A helical surface that mixes charged side chains with small hydrophobic patches sets a binder two tasks: it must cover the hydrocarbon, and it must give each nearby charge either a partner or access to water. Such was the site on this target, a DUF2508 family protein from Erysipelotrichales.

The target sequence, possibly one domain of the protein, was: MVFFRKKKQVDLDELFKAKYKEINEIVASGQREMDLEIQISQFELAYHKYDELLELIDQGVDYDRHRFEMLKQDLKKKIDLLKGLNYED

The starting binder was a nanobody: QVQLQESGGGLVQPGGSLRLSCAASGFTFILYDMSWVRQAPGEGREWVSYILSLTSVAYYADSVKGRFTIARDNVKNTLYLLMDSLKSDDTAVYYCARLVRTPDDEYNEEYFDVWGQGTQVTVSS

Modelled complex:
């Protein structure tokens, strides 16, 4: 019982770290992207993957939910800014 | 070319204040989170603070929380660190660094891809 709960928590922590690393890699790739539409698409993918990260926190991973909500919101502002440049063409 | 150039360091007495600046060029500043990292003599590098690109939400290491303020000016492409209530433990070279991965709980050099040359802050009576 106690060992089972400890193992589940470790598995969730490892999943969180892996998902967060994945999100950061997508964002980094998007930041280097030269094609605006591809850049937007990469940031949108990372944005939606933040929902998966927040769900892990809701399942009990010990991270500050507000911090990751703010990261998601900041990414949304980047997406909106870039979409504004697209329209001005 | 991508460049970060710090300024504003110097010698200050304990309890004093300094404002550091970092001029950024060669990249789209508003798309990047930015950070300050410091290195005390004989020590490893320690992240100090970072600030999100557009919301400007800021995060601080516990050692500086309440005393330091990070800020950015996205029009001037400039990052700032306002340091108040300085202590001898704050003596270090302070680096401006561009983030490519948002930090978790520990310093990791992989979070940063562009570094300034640093500016020396010395807190001494």
């Amino acid at each position: 019982m106690v060992f089972f709960r400890k193992k589940k928590q470790v598995d969730l922590d490892e999943l969180f770290k892996a998902k967060y690393k994945e999100i950061n890699e997508i964002v980094a790739s998007g930041q280097r992207e030269m094609d605006l539409e591809i850049q937007i698409s990469q940031f949108e993918l990372a944005y939606h993957k933040y929902d998966e990260l927040l769900e892990l926190i809701d399942q009990g991973v010990d991270y500050d939910r507000h911090r990751f909500e703010m990261l998601k919101q900041d990414l949304k502002k980047k997406i909106d800014l870039l979409k504004g440049l697209n329209y001005e063409d | 070319q991508v460049q970060l150039q710090e300024s504003g360091g110097g010698l200050v007495q304990p309890g004093g204040s300094l404002r550091l600046s970092c001029a950024a060029s060669g990249f789209t500043f508003i798309l990047y989170d930015m950070s300050w990292v410091r290195q005390a003599p004989g020590e490893g590098r320690e992240w100090v603070s970072y600030i999100l690109s557009l919301t400007s939400v800021a995060y601080y290491a516990d050692s500086v929380k309440g005393r330091f303020t990070i800020a950015r000016d996205n029009v001037k492409n400039t990052l700032y660190l306002l340091m108040d209530s300085l202590k001898s433990d704050d003596t270090a070279v302070y680096y401006c660094a561009r983030l490519v991965r948002t930090p978790d709980d520990e310093y990791n050099e992989e979070y940063f891809d562009v570094w300034g040359q640093g500016t020396q802050v010395t807190v001494s009576s």

Structures were modelled, and gains or losses in binding were judged by computation, not measurement. Residues were numbered sequentially along each chain, not by an antibody scheme.

In the starting model, the binder's CDR1 loop met target Q31, K78 and L81, CDR2 gathered around target D74, and CDR3 reached target Y20, N24, R67 and L71. Each trial applied mutations chosen by a script to the template, meaning the best design so far.

Trial 1 combined L31W in CDR1 with P103D in CDR3, and the prediction, in short, was far worse. Binder L31 had rested against target K78 and hydrogen-bonded through its backbone to Q31 and K78, while the backbone of binder P103 had bonded to target R67. The variant could not be placed reliably. The indole's bulk or the loss of proline's rigidity may have been responsible.

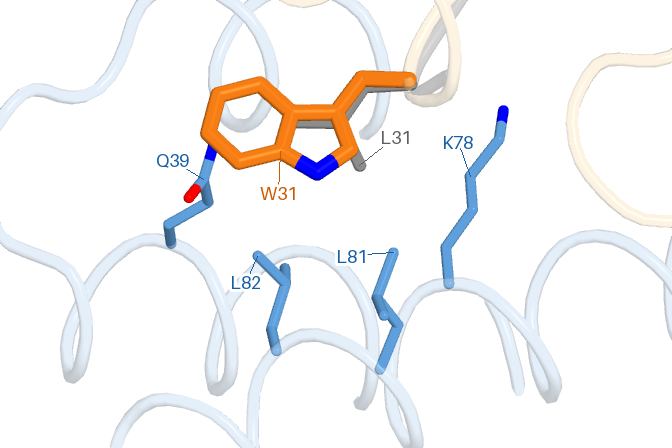
L31W overlaid on the template's pose near target Q39, K78, L81 and L82, with the old side chain gray, the new one orange and target residues blue. Here and below, any dashes link polar atoms that lie close in one sampled model; the text counts only contacts that most of the models share.

The L54G, V100L, R101K mutant of trial 2 was expected to bind far less avidly than the template. In CDR2, L54 had lain against target K77 and K78; in CDR3, R101 had contacted target N24, which V100 only grazed. No dependable complex emerged. Glycine would have uncovered the hydrocarbon stems of the lysines, although the three mutations could not be judged separately.

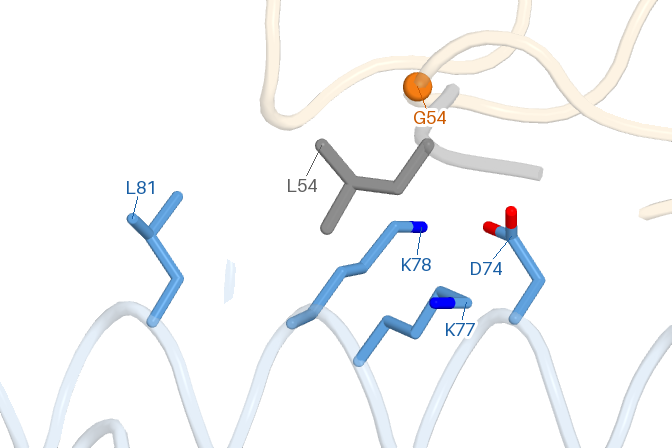
L54G overlaid on the template's pose, with target D74, K77, K78 and L81.

Next to the template, the L54N variant of trial 3 was predicted to bind far worse, and its position on the target was uncertain. Asparagine, close to leucine in size, could in principle have kept the backbone hydrogen bond to target D74. The loss therefore suggested that the neighbouring lysine stems needed a nonpolar partner.

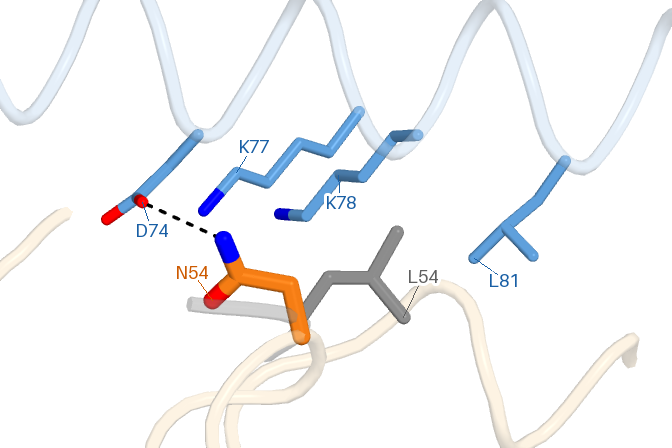
L54N with target D74, K77, K78 and L81.

For Y59V in trial 4, the computed verdict was, in a word, worse. The CDR2 tyrosine had leaned on target R67, whereas valine made no lasting contact, probably for lack of reach. A new contact between binder T55 and target M70 did not make up the difference.

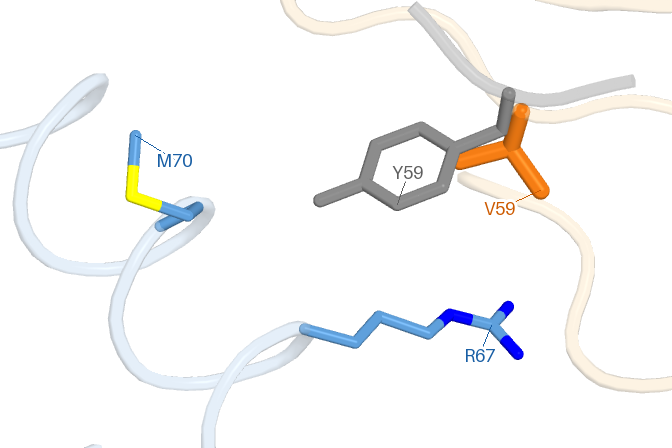
Y59V with target R67 and M70.

Trial 5 paired Y59D with V100Y, giving a mutant expected to bind less avidly than the template. Aspartate also lost touch with target R67, despite its complementary charge, while the new tyrosine reached target A28. A second short side chain at position 59 fitted the argument from reach, but the tyrosine might have carried its own cost.

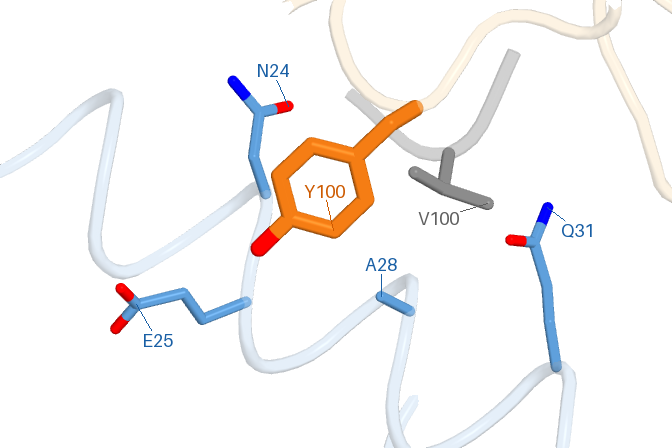
V100Y with target N24, E25, A28 and Q31.

Against the template, the L52D, T55D variant of trial 6 was modelled as a far poorer binder. Binder L52 had covered target M70, L71 and D74, and binder T55 had hydrogen-bonded to D74 through both backbone and side chain. The variant found no convincing placement, plausibly because two new carboxylates would have faced the target's own.

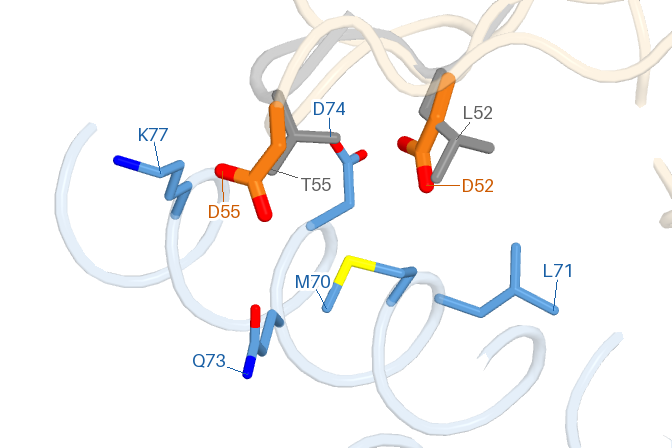
T55D and L52D overlaid on the template's pose, with target M70, L71, Q73, D74 and K77.

Trial 7 brought together I30L, S53T and T102I, and the prediction came down to two words: much worse. Binder I30 had touched target L81, S53 had hydrogen-bonded to target D74, and T102 had met target L71 while bonding through its backbone to Y20. Changes in branching may have upset the fit, but without a trustworthy structure the cause remained open.

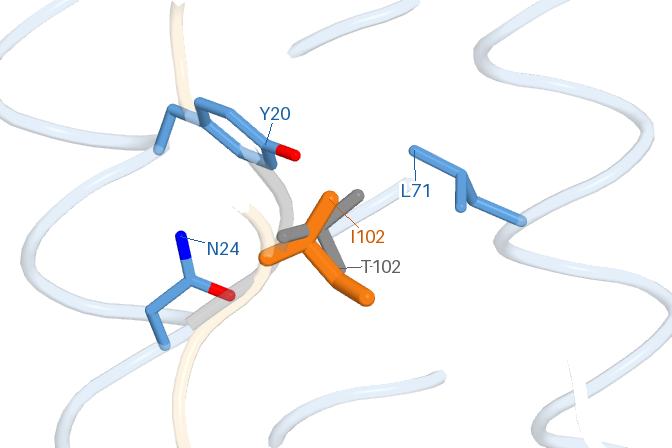
T102I with target Y20, N24 and L71.

The S53G, V100L mutant of trial 8 was expected to bind more avidly than the template. Where valine had only brushed target N24, leucine settled against target A28, a natural hydrophobic partner. Glycine gave up serine's hydrogen bond to target D74, and binder I30 lost its contact with target L81. Leucine's reach or glycine's backbone freedom may have outweighed these losses. Both mutations were carried forward.

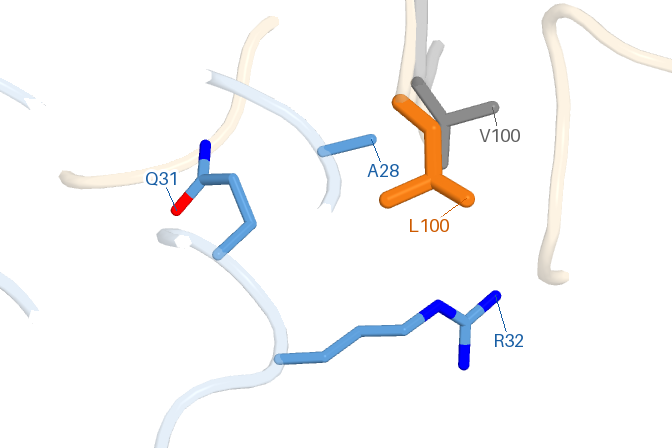
V100L with target A28, Q31 and R32.

Beside this new template, the L100E variant of trial 9 was predicted to bind far worse. Glutamate still lay against target A28, so contact alone did not explain the result. A likely cost was the partial removal of water from a carboxylate, for which alanine's methyl group offered nothing in return.

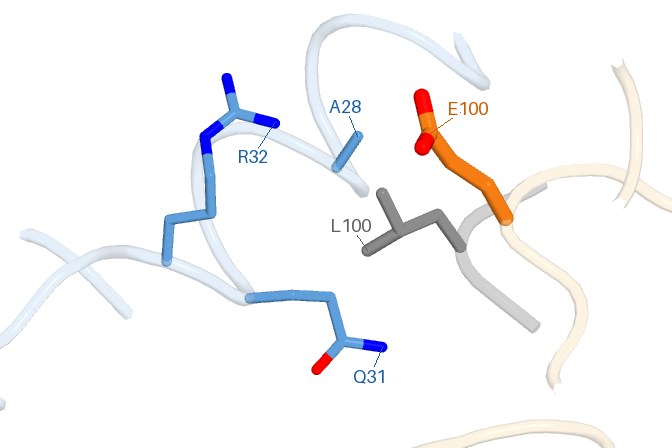
L100E with target A28, Q31 and R32.

The computed outcome for L52W in trial 10 was, put briefly, far worse. Leucine had fitted against target L71 and D74, but the tryptophan variant had no well-defined binding mode. Since both side chains were hydrophobic, size or shape seemed the likelier difficulty.

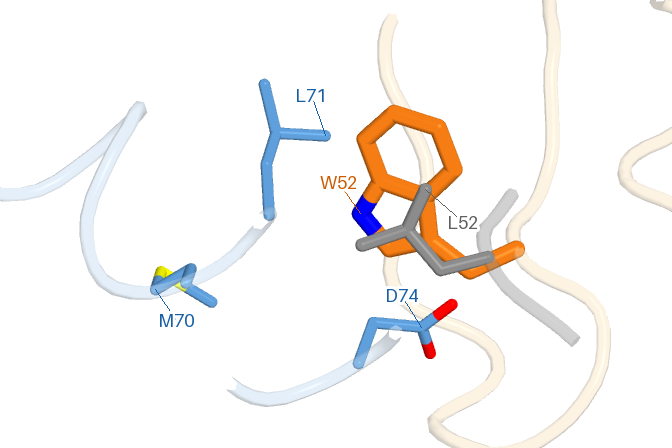
L52W with target M70, L71 and D74.

With T55N and R101E, the mutant of trial 11 was expected to hold the target far less tightly than the template did. Binder T55 had supplied a hydroxyl to target D74 and touched K77, while binder R101 had adjoined target N24. No reliable arrangement replaced these contacts. Asparagine may have missed threonine's hydrogen-bond geometry, or glutamate may have been repelled by target E25.

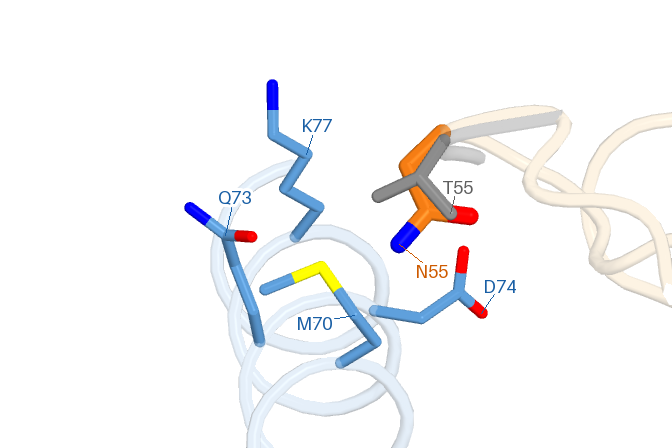
T55N overlaid on the template's pose, with target M70, Q73, D74 and K77.

Relative to the template, the Y32Q, L100W variant of trial 12 was computed to bind much more weakly. In CDR1, Y32 had lain along target Q31 and hydrogen-bonded to its backbone, and binder L100 had covered nearby target A28. The model was too uncertain to show new contacts. Removing one ring and adding a larger one could each have disturbed the fit along this helix.

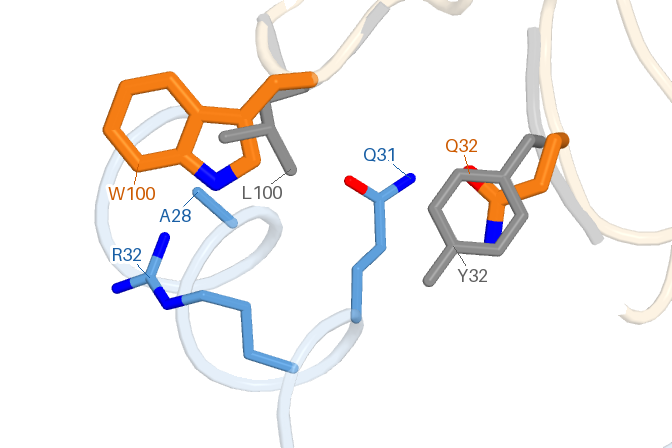
L100W and Y32Q with target A28, Q31 and R32.

One word summed up the prediction for L54V in trial 13: better. Valine kept the backbone hydrogen bond to target D74 and the contacts with K77 and K78, and also met L81. Binder I30 regained target L81, although binder L31 lost its backbone bond to target K78. Taken with the asparagine result, this pointed to a preference for compact hydrocarbon. The template now carried V54.

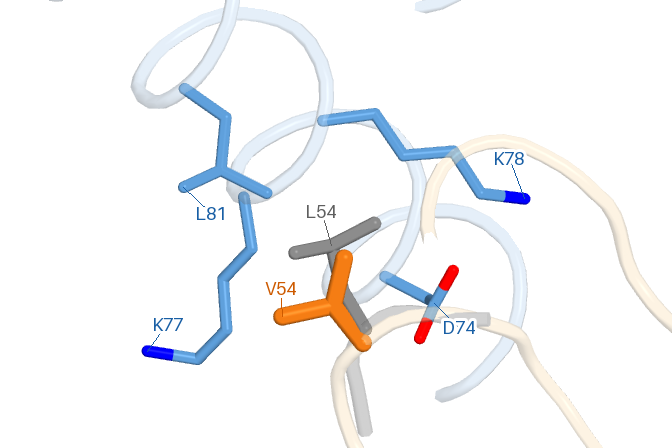
L54V with target D74, K77, K78 and L81.

The L52N, T102W mutant of trial 14 was expected to bind far less avidly than the template. Both original residues had touched target L71, and the backbone of binder T102 had bonded to target Y20 and N24. The variant yielded no credible complex. An amide would have been a poor partner for that leucine, and an indole may have crowded it.

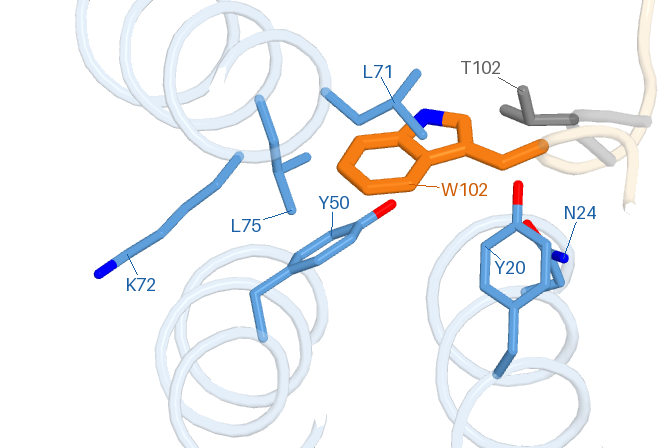
T102W overlaid on the template's pose, with target Y20, N24, Y50, L71, K72 and L75.

Compared with the template, the Y59Q, R101G, Y107S variant of trial 15 was predicted to bind better. Glutamine preserved the contact with target R67 that the shorter valine and aspartate had lost. Glycine largely withdrew from target N24, but binder Y111 took up that contact, and binder L100 extended to target Q31. Position 107 had no persistent partner before or after. CDR3 may have settled more closely, though no single mutation could be credited, and all three entered the template.

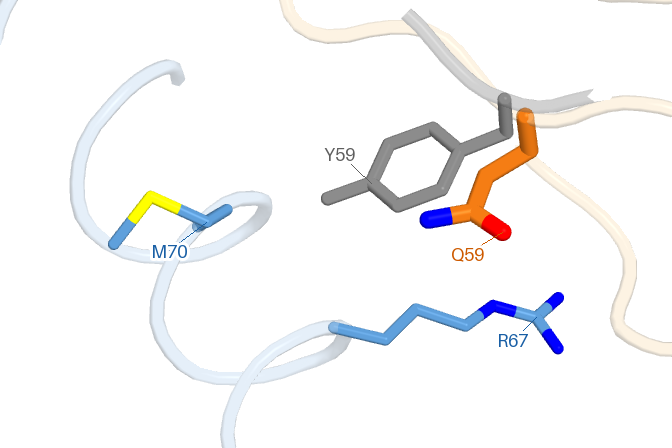
Y59Q with target R67 and M70.

For L100V with P103I in trial 16, the forecast was simply far worse. Valine retained target A28 but no longer reached Q31, and the backbone hydrogen bond at binder position 103 moved from target R67 to Y20. Binder T102 gained a hydrogen bond to target N24, but binder Q59 and Y111 lost their respective partners, R67 and N24. Such scattered changes suggested a shifted loop, perhaps from the loss of proline's constraint.

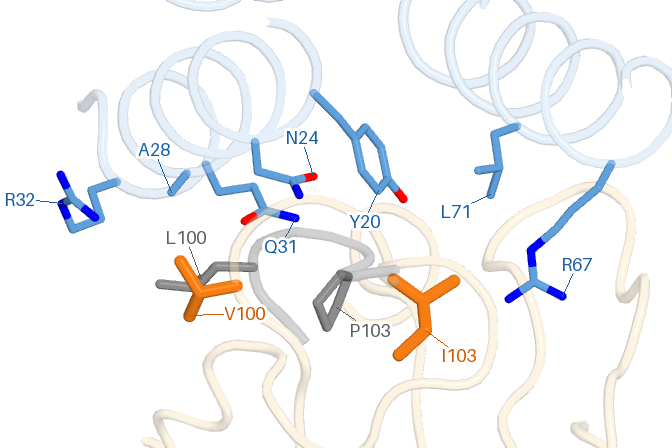
L100V and P103I with target Y20, N24, A28, Q31, R32, R67 and L71.

The I30L, D33N, L52F mutant of trial 17 was expected to bind much less avidly than the template. Binder I30 had contacted target L81, D33 had formed a salt bridge with target K78, and L52 had met target L71 and D74. The mutant's orientation was unresolved. Asparagine would have relieved a repulsion from target D74 at the price of the salt bridge, and phenylalanine may have been too bulky.

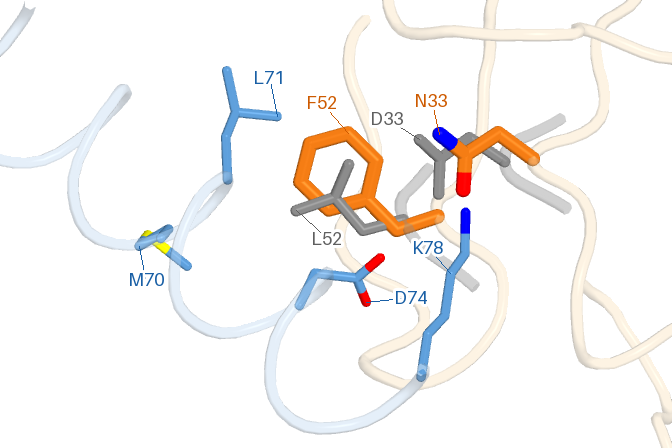
L52F and D33N with target M70, L71, D74 and K78.

The best design overall was that of trial 15, which carried S53G, L54V, Y59Q, V100L, R101G and Y107S. It was predicted to bind far better than the starting nanobody, and its interface was modelled with confidence.

Its sequence was: QVQLQESGGGLVQPGGSLRLSCAASGFTFILYDMSWVRQAPGEGREWVSYILGVTSVAQYADSVKGRFTIARDNVKNTLYLLMDSLKSDDTAVYYCARLLGTPDDESNEEYFDVWGQGTQVTVSS

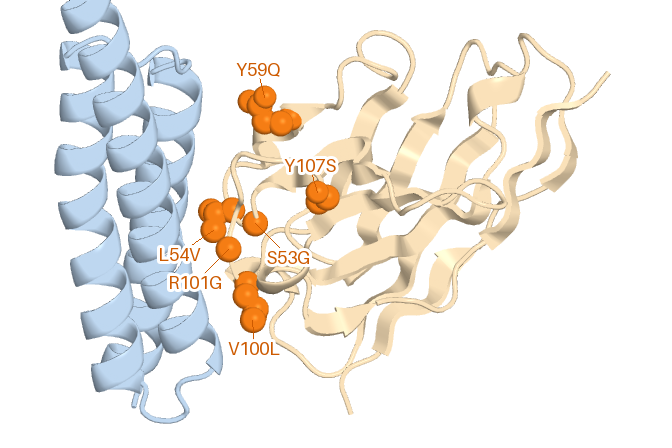
The whole final complex, with the target pale blue, the binder pale orange and the side chains that differ from the start as orange spheres.

The predictions favored a binder that surrounded a few polar anchors with closely fitted aliphatic groups. Target D74 took hydrogen bonds from binder T55 and the backbone of V54, and target K78 paired with binder D33. Around them, binder L52 and T102 covered target L71, I30 met target L81, and a compact hydrophobe at position 54 lay against the target's lysines. On the other helix, binder L100 covered target A28 and joined Y32 against target Q31. Position 59 appeared to need enough length to reach target R67, as tyrosine and glutamine had, while glycine was acceptable at binder positions 53 and 101.

The clearest things to avoid, each seen in a single mutation, were a polar replacement at binder position 54, a carboxylate at 100, a bulky ring at 52 and a short side chain at 59. Less certainly, because the mutations came in groups, the predictions also favored keeping new acids away from target D74 and leaving binder D33, T55, T102 and P103 in place.